# Substitutions in a minibinder against a Burkholderiales general stress protein

The target was a general stress protein from Burkholderiales, or possibly one domain of it.

Target sequence: MNKTVTDSTEARSTLWDLIKDIRFAMFTTRHDNGHLHSRPMTTQNSKLDEDQNLWFFMSRKGDPVADFEAEPNVNVSYADTGADSYVSVSGTAAVVDDLAKKQQLWSKMAEAWFPGGVTDPDLALVRVKITHANYWDVKESKVVQLFKMAKAAITGQPPTDLGEHGEIRMN

Starting binder sequence: VSVDLTEDEILDYIEMVRLMVRFSGEMTERQYEHAKRLLREYSEDPGISPSVRRKIAEALAYLIDNYPEARRRYEARRRAR

Computed backbone of the complex, before any changes:
Amino acid sequence: MNKTVTDSTEARSTLWDLIKDIRFAMFTTRHDNGHLHSRPMTTQNSKLDEDQNLWFFMSRKGDPVADFEAEPNVNVSYADTGADSYVSVSGTAAVVDDLAKKQQLWSKMAEAWFPGGVTDPDLALVRVKITHANYWDVKESKVVQLFKMAKAAITGQPPTDLGEHGEIRMN
Amino acid sequence: VSVDLTEDEILDYIEMVRLMVRFSGEMTERQYEHAKRLLREYSEDPGISPSVRRKIAEALAYLIDNYPEARRRYEARRRAR
């Protein structure tokens, strides 16, 4: 495998530290006309658990849900321009019918958006199962290797970079 | 108040409302009516600071002025898909 692989526990912790305080992610889906559509979304996780999932609440009949039910590959991007920190997450999205998980993730902000609570008919719980992540943390001299990690030559040596950066592969 | 948000959380909610209206109109009629009701409740709460109260009033006006057309455009796009 030519990609950098890190300890899944440490990788999840690193990823979470970079995104936990970022209010809005850009959630990108593929529309049925082939265009990529992005819109702001708030990550609902309180931590990044061992299941390696990002969680979102969305409108059940909104365009994002319609898009990823047809094409589940999505991207979730985070930017903190003040900290000069950026994250790109690739994964697969699905609506999950799990009342216990809805209750676990529920918040005052979610209630403000979905007044019917965890059983609100407008509410969808969306899981993004992470398959790949890249990050850039420029302000702490962290520079992340770009996502386009090709199947590099089998030399066992990744490209050398002097900045801090990482690629997280989730199994 | 039906949802007890802090002032910082109210500002976040307002931004979310503006983004949803500006980008797509995907907010449902139920969410729209709830958002109007909630923002009105906060605008009448004397415990909210004057600066945040002004932002609430601006968001409520924006929502009322812009949601109907944004919703019509969204529904027209859905039908054309």

All structures and outcomes were computed, not measured, with each effect judged by comparing predicted interfaces.

## 1. E26→Q and L38→S

Under E26→Q and L38→S, predicted affinity moved downward from that of the parent (the best design so far). In a binder loop, E26 had touched target G62, D63 and P64 and hydrogen-bonded to the D63 backbone; glutamine kept only P64. In helix 2, serine gave up the leucine's packing on target A112. Either loss could have been responsible.

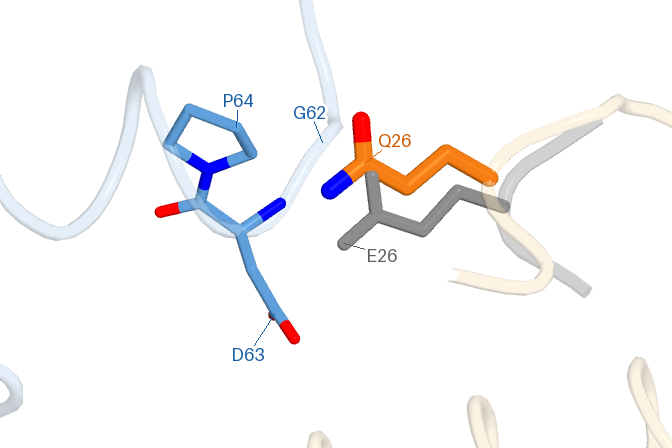
E26→Q beside target G62, D63 and P64, with the old side chain gray, the new one orange and target residues blue. Throughout, dashed lines are the polar contacts of just the one model drawn; the description keeps to bonds found in a majority of the models.

## 2. T6→V and V17→E

T6→V and V17→E rendered the modelled binder less sticky toward the target. Loop position 6 only grazed target K108 with either residue. Position 17, in helix 1, still lay against target W113, but placing a charge on that aromatic surface was plausibly costly.

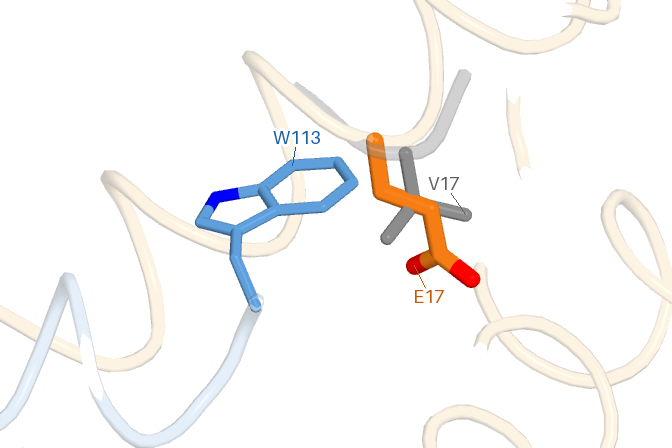
V17→E beside target W113.

## 3. V17→P and E26→K

Following V17→P and E26→K, predicted affinity decreased sharply, and the binder could not be placed reliably on the target. Proline may have distorted helix 1 where valine had met target W113, while lysine reversed the charge facing target G62–P64. Their effects could not be separated.

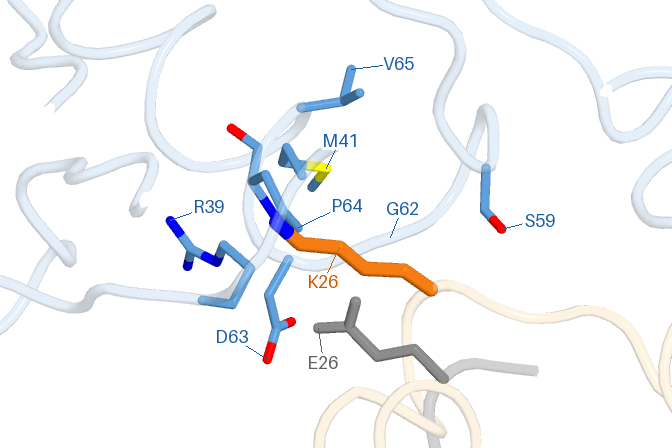
E26→K laid onto the parent's pose, near target R39, G62, D63 and P64.

## 4. E9→Y and Q31→W

The computed outcome of E9→Y and Q31→W for target engagement was a large loss. In helix 1, tyrosine traded a salt bridge with target K108 for a hydrogen bond to its backbone and packing on K108 and M109. In helix 2, tryptophan rested on target W113 but lacked the glutamine's hydrogen bond to that residue's backbone. Binder V3 also left target E111. Added bulk apparently did not make up for the original polar interactions.

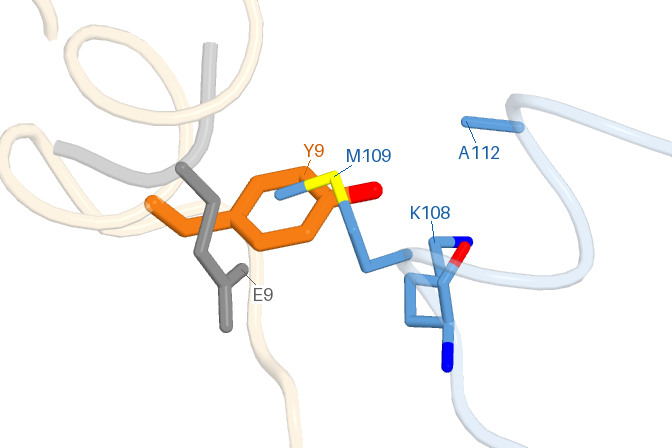
E9→Y beside target K108, M109 and A112.

## 5. L5→A and E26→Q

In short, L5→A with E26→Q was predicted to worsen binding. Alanine lost the N-terminal leucine's contact with target K108, and Q26 again retained only target P64. Binder D4 gained a salt bridge to K108, while V3 left target E111. Both designs containing Q26 fared worse, which cast suspicion on it without isolating it.

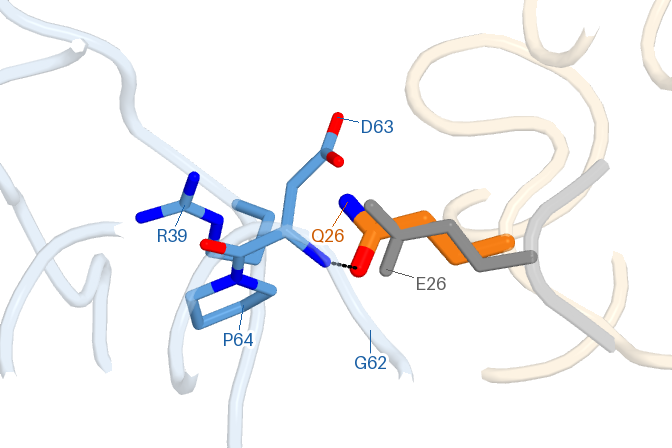
E26→Q near target R39, G62, D63 and P64.

## 6. R81→H

Under R81→H, predicted affinity hardly moved, and the parent was kept. The C-terminal arginine had hydrogen-bonded to target H31 and formed salt bridges with D32, D63 and D67, whereas histidine merely brushed D32. Ion pairs made by a mobile chain end may have been worth little.

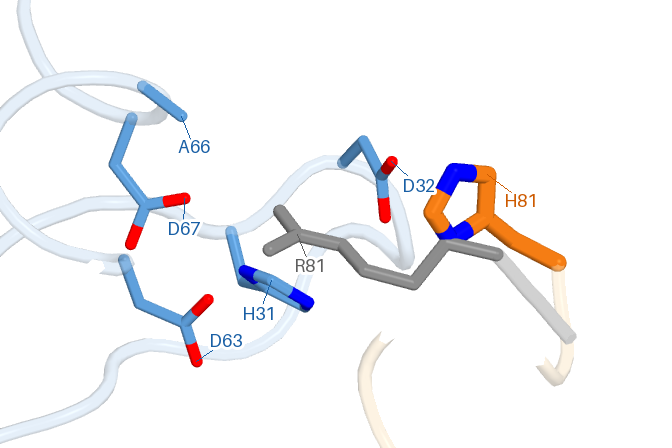
R81→H near target H31, D32, D63 and D67.

## 7. Y74→S

Y74→S left the modelled binder about as sticky as the parent, which was retained. Serine, in helix 3, lost the tyrosine's packing on target D63 and its hydrogen bond to the K61 backbone. A new hydrogen bond from binder Q31 to target S59 may have compensated.

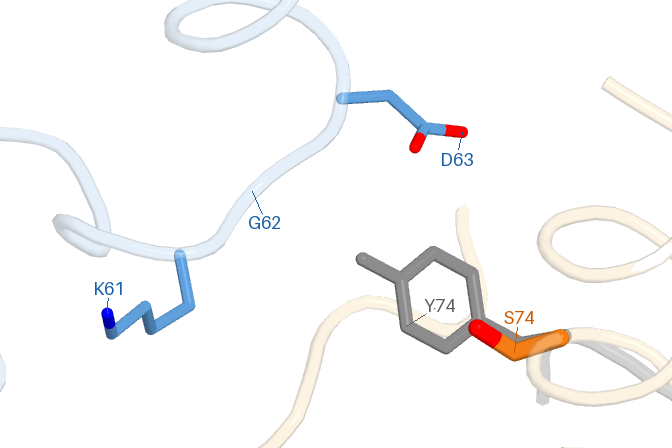
Y74→S beside target K61, G62 and D63.

## 8. R30→K and R78→H

Following R30→K and R78→H, predicted affinity was roughly maintained, so neither was adopted. In helix 2, lysine preserved the salt bridge to target D120 but not that to D122. In helix 3, histidine replaced a salt bridge to target D63 with a hydrogen bond and packing. Both acidic sites thus kept a polar partner.

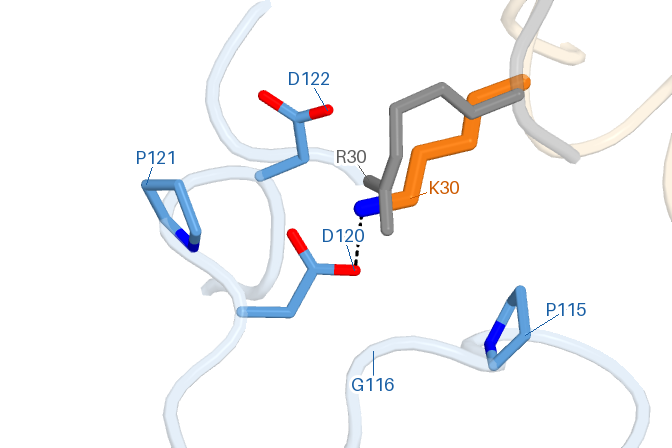
R30→K near target P115, D120 and D122.

## 9. R77→W

The computed outcome of R77→W was an improvement, and this design became the parent. The helix 3 arginine had made no lasting contact. Tryptophan packed on target H35 and H37, and its backbone hydrogen-bonded to N33. Binder R78 gained hydrogen bonds to target H31 and N33, and R71 a salt bridge to D63, while R81 lost its bridge to D32. The broad indole ring probably anchored the helix on this histidine-rich patch.

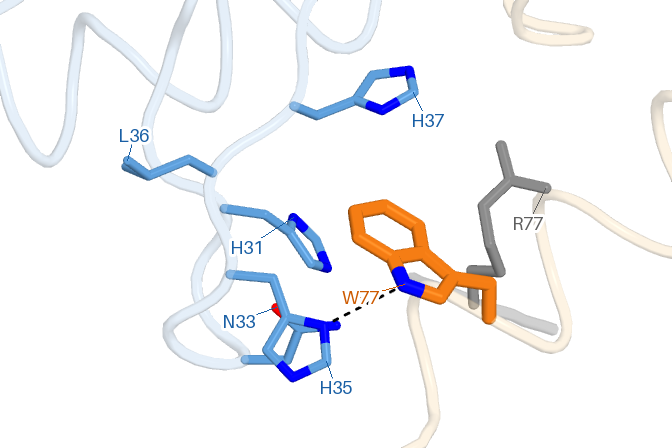
R77→W beside target H31, N33, H35, L36 and H37, with the old binder laid onto the new pose.

## 10. E15→Y

For E15→Y, the prediction amounted to little change, and it was not carried forward. In the new parent, this helix 1 glutamate formed a salt bridge with target R23; tyrosine instead packed on R23 and F24. Binder R78 lost its backbone hydrogen bond to target N33. Aromatic packing seemed roughly to balance these losses.

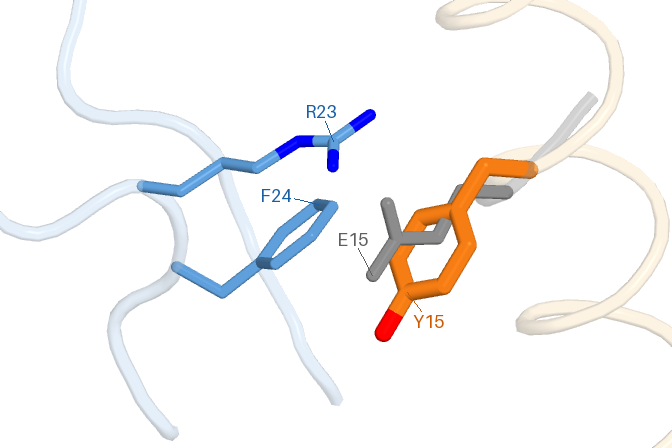
E15→Y beside target R23 and F24.

## 11. R30→Q and W77→F

Under R30→Q and W77→F, predicted affinity stayed about level, and the parent stood. Glutamine forfeited the salt bridges to target D120 and D122. Phenylalanine kept the tryptophan's contacts with target N33, H35 and H37 and added H31. Elsewhere, binder F23 reached target R39, E26 was no longer close to the like-charged target D63, and R71 lost its bridge to D63. Unless these effects cancelled, a smaller ring sufficed at 77 and charge was dispensable at 30.

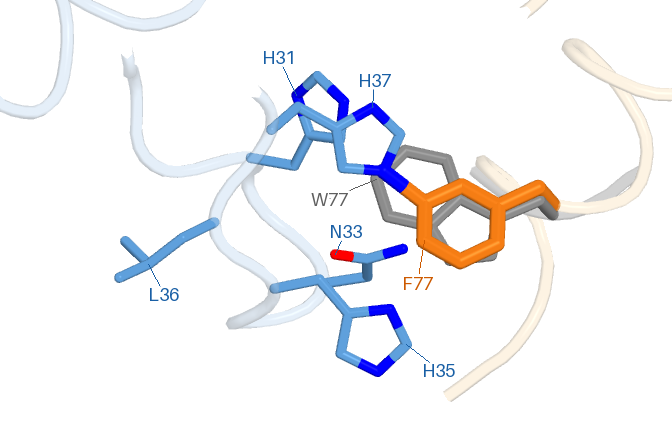
W77→F beside target H31, N33, H35, L36 and H37.

## 12. E15→F and R78→L

E15→F and R78→L made the modelled binder less sticky. F15 exchanged the salt bridge to target R23 for packing on F24, which binder L19 ceased to touch. L78 still rested on target H31 but lost the arginine's hydrogen bonds to H31 and N33 and its salt bridges to D63 and D67. Since tyrosine at 15 and histidine at 78 had been tolerated earlier, removing all polarity from 78 was the likelier, though unproven, cause.

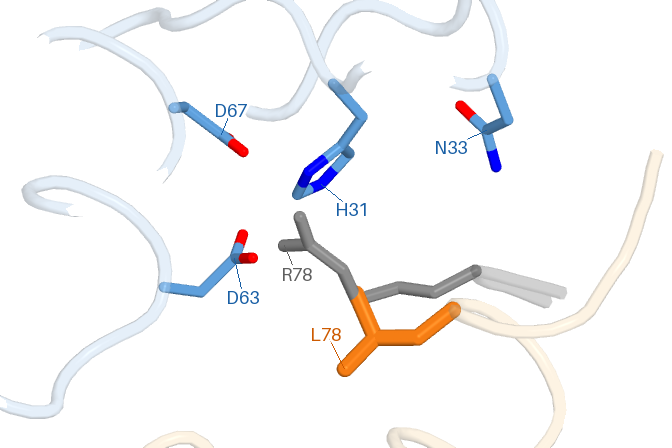
R78→L near target H31, N33, D63 and D67.

## 13. D12→T and Y74→F

Following D12→T and Y74→F, predicted affinity decreased. Threonine, in helix 1, touched target R23 and M109 but lost the salt bridge to R23. F74 still packed on target H37 and D63, without the tyrosine's hydrogen bond to D63. Binder R71 and R78 lost bridges to target D63 and D67, respectively. The earlier tolerance of serine at 74 pointed toward D12→T, although that parent had lacked W77.

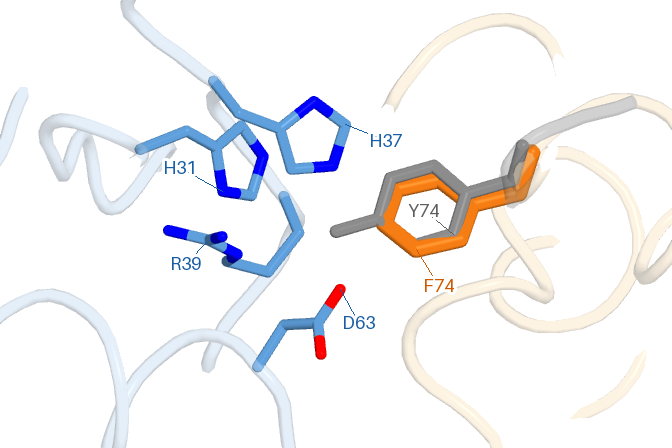
Y74→F near target H31, H37, R39 and D63.

## 14. Y13→F and H34→R

The computed result of Y13→F and H34→R was improved engagement, and both were carried forward. In helix 1, F13 packed on target M109, A112 and W113, as tyrosine had. In helix 2, R34 likewise preserved contact with target P115 and a hydrogen bond to the A112 backbone. These unchanged contacts did not explain the gain. Repacking around target W113 may have contributed, as binder Q31 and A35 settled against it and M27 withdrew. Binder R71 also lost its bridge to target D63.

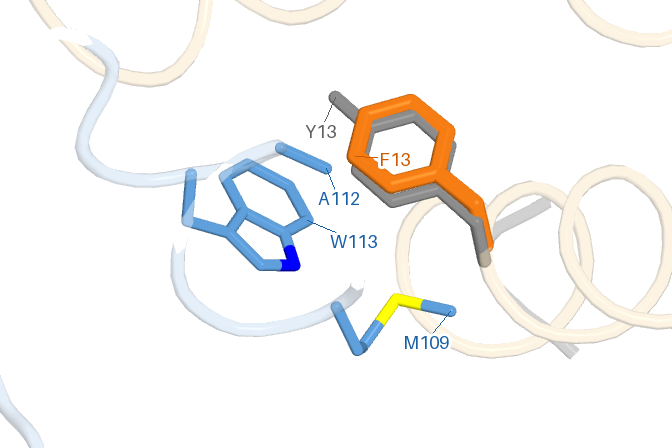
Y13→F beside target M109, A112 and W113.

## 15. F23→L and E26→D

F23→L with E26→D was, in brief, predicted to bind better, and both were kept. Position 23, in helix 1, shifted from target P40 to M26. The shorter aspartate retained the salt bridge that E26 by then made with target R39, gave up H37 and P64, and no longer lay near the like-charged D63. Binder M16 moved from target W113 onto P40 and M41, S24 gained a backbone hydrogen bond to H37, and R78 lost a hydrogen bond to H31. Reduced repulsion and reseating of helix 1 were both plausible explanations.

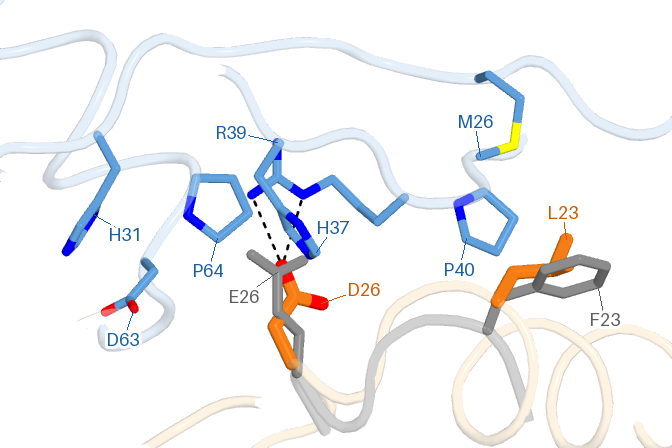
F23→L and E26→D near target M26, H37, R39, P40, D63 and P64.

## Final design and the target's preferences

The best design carried Y13→F, F23→L, E26→D, H34→R and R77→W. It was predicted to bind far better than the starting binder, with a confidently modelled interface.

Final binder sequence: VSVDLTEDEILDFIEMVRLMVRLSGDMTERQYERAKRLLREYSEDPGISPSVRRKIAEALAYLIDNYPEARRRYEAWRRAR

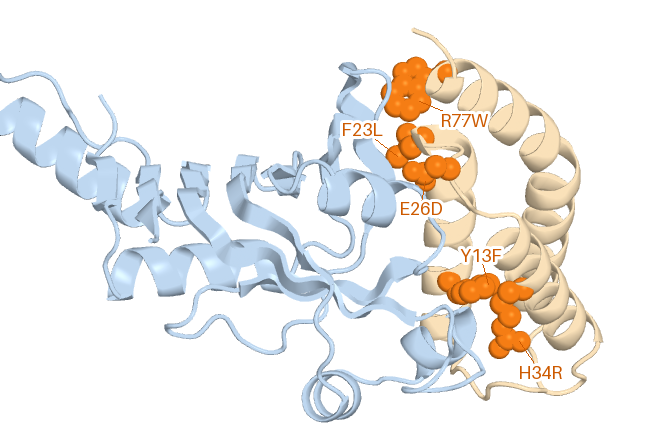
The final complex, with the target pale blue, the binder pale orange and side chains that differ from the start shown as orange spheres.

The predictions favored a nonpolar face on helix 1: binder F13, V17 and M20 around target W113, and M16, L19 and L23 across target F24, M26, P40 and M41. Binder L5 and L38 added packing on target K108 and A112, respectively. They also favored an aromatic residue at binder position 77 against target H35 and H37, the only gain traced to a single substitution.

Among polar positions, the better predicted designs kept acids at binder 12 and 26, facing target R23 and R39, a hydrogen-bonding side chain at 78 near target D63, and one at 34 reaching the target A112 backbone. Binder positions 15, 30 and 81 appeared more permissive.

The predictions disfavored proline or glutamate at 17, loss of the acid at 12 or 26, small residues at 5 or 38, leucine at 78, and bulky aromatics at 9 and 31. Each of these was tested only alongside another substitution, so the individual cautions remained inferences.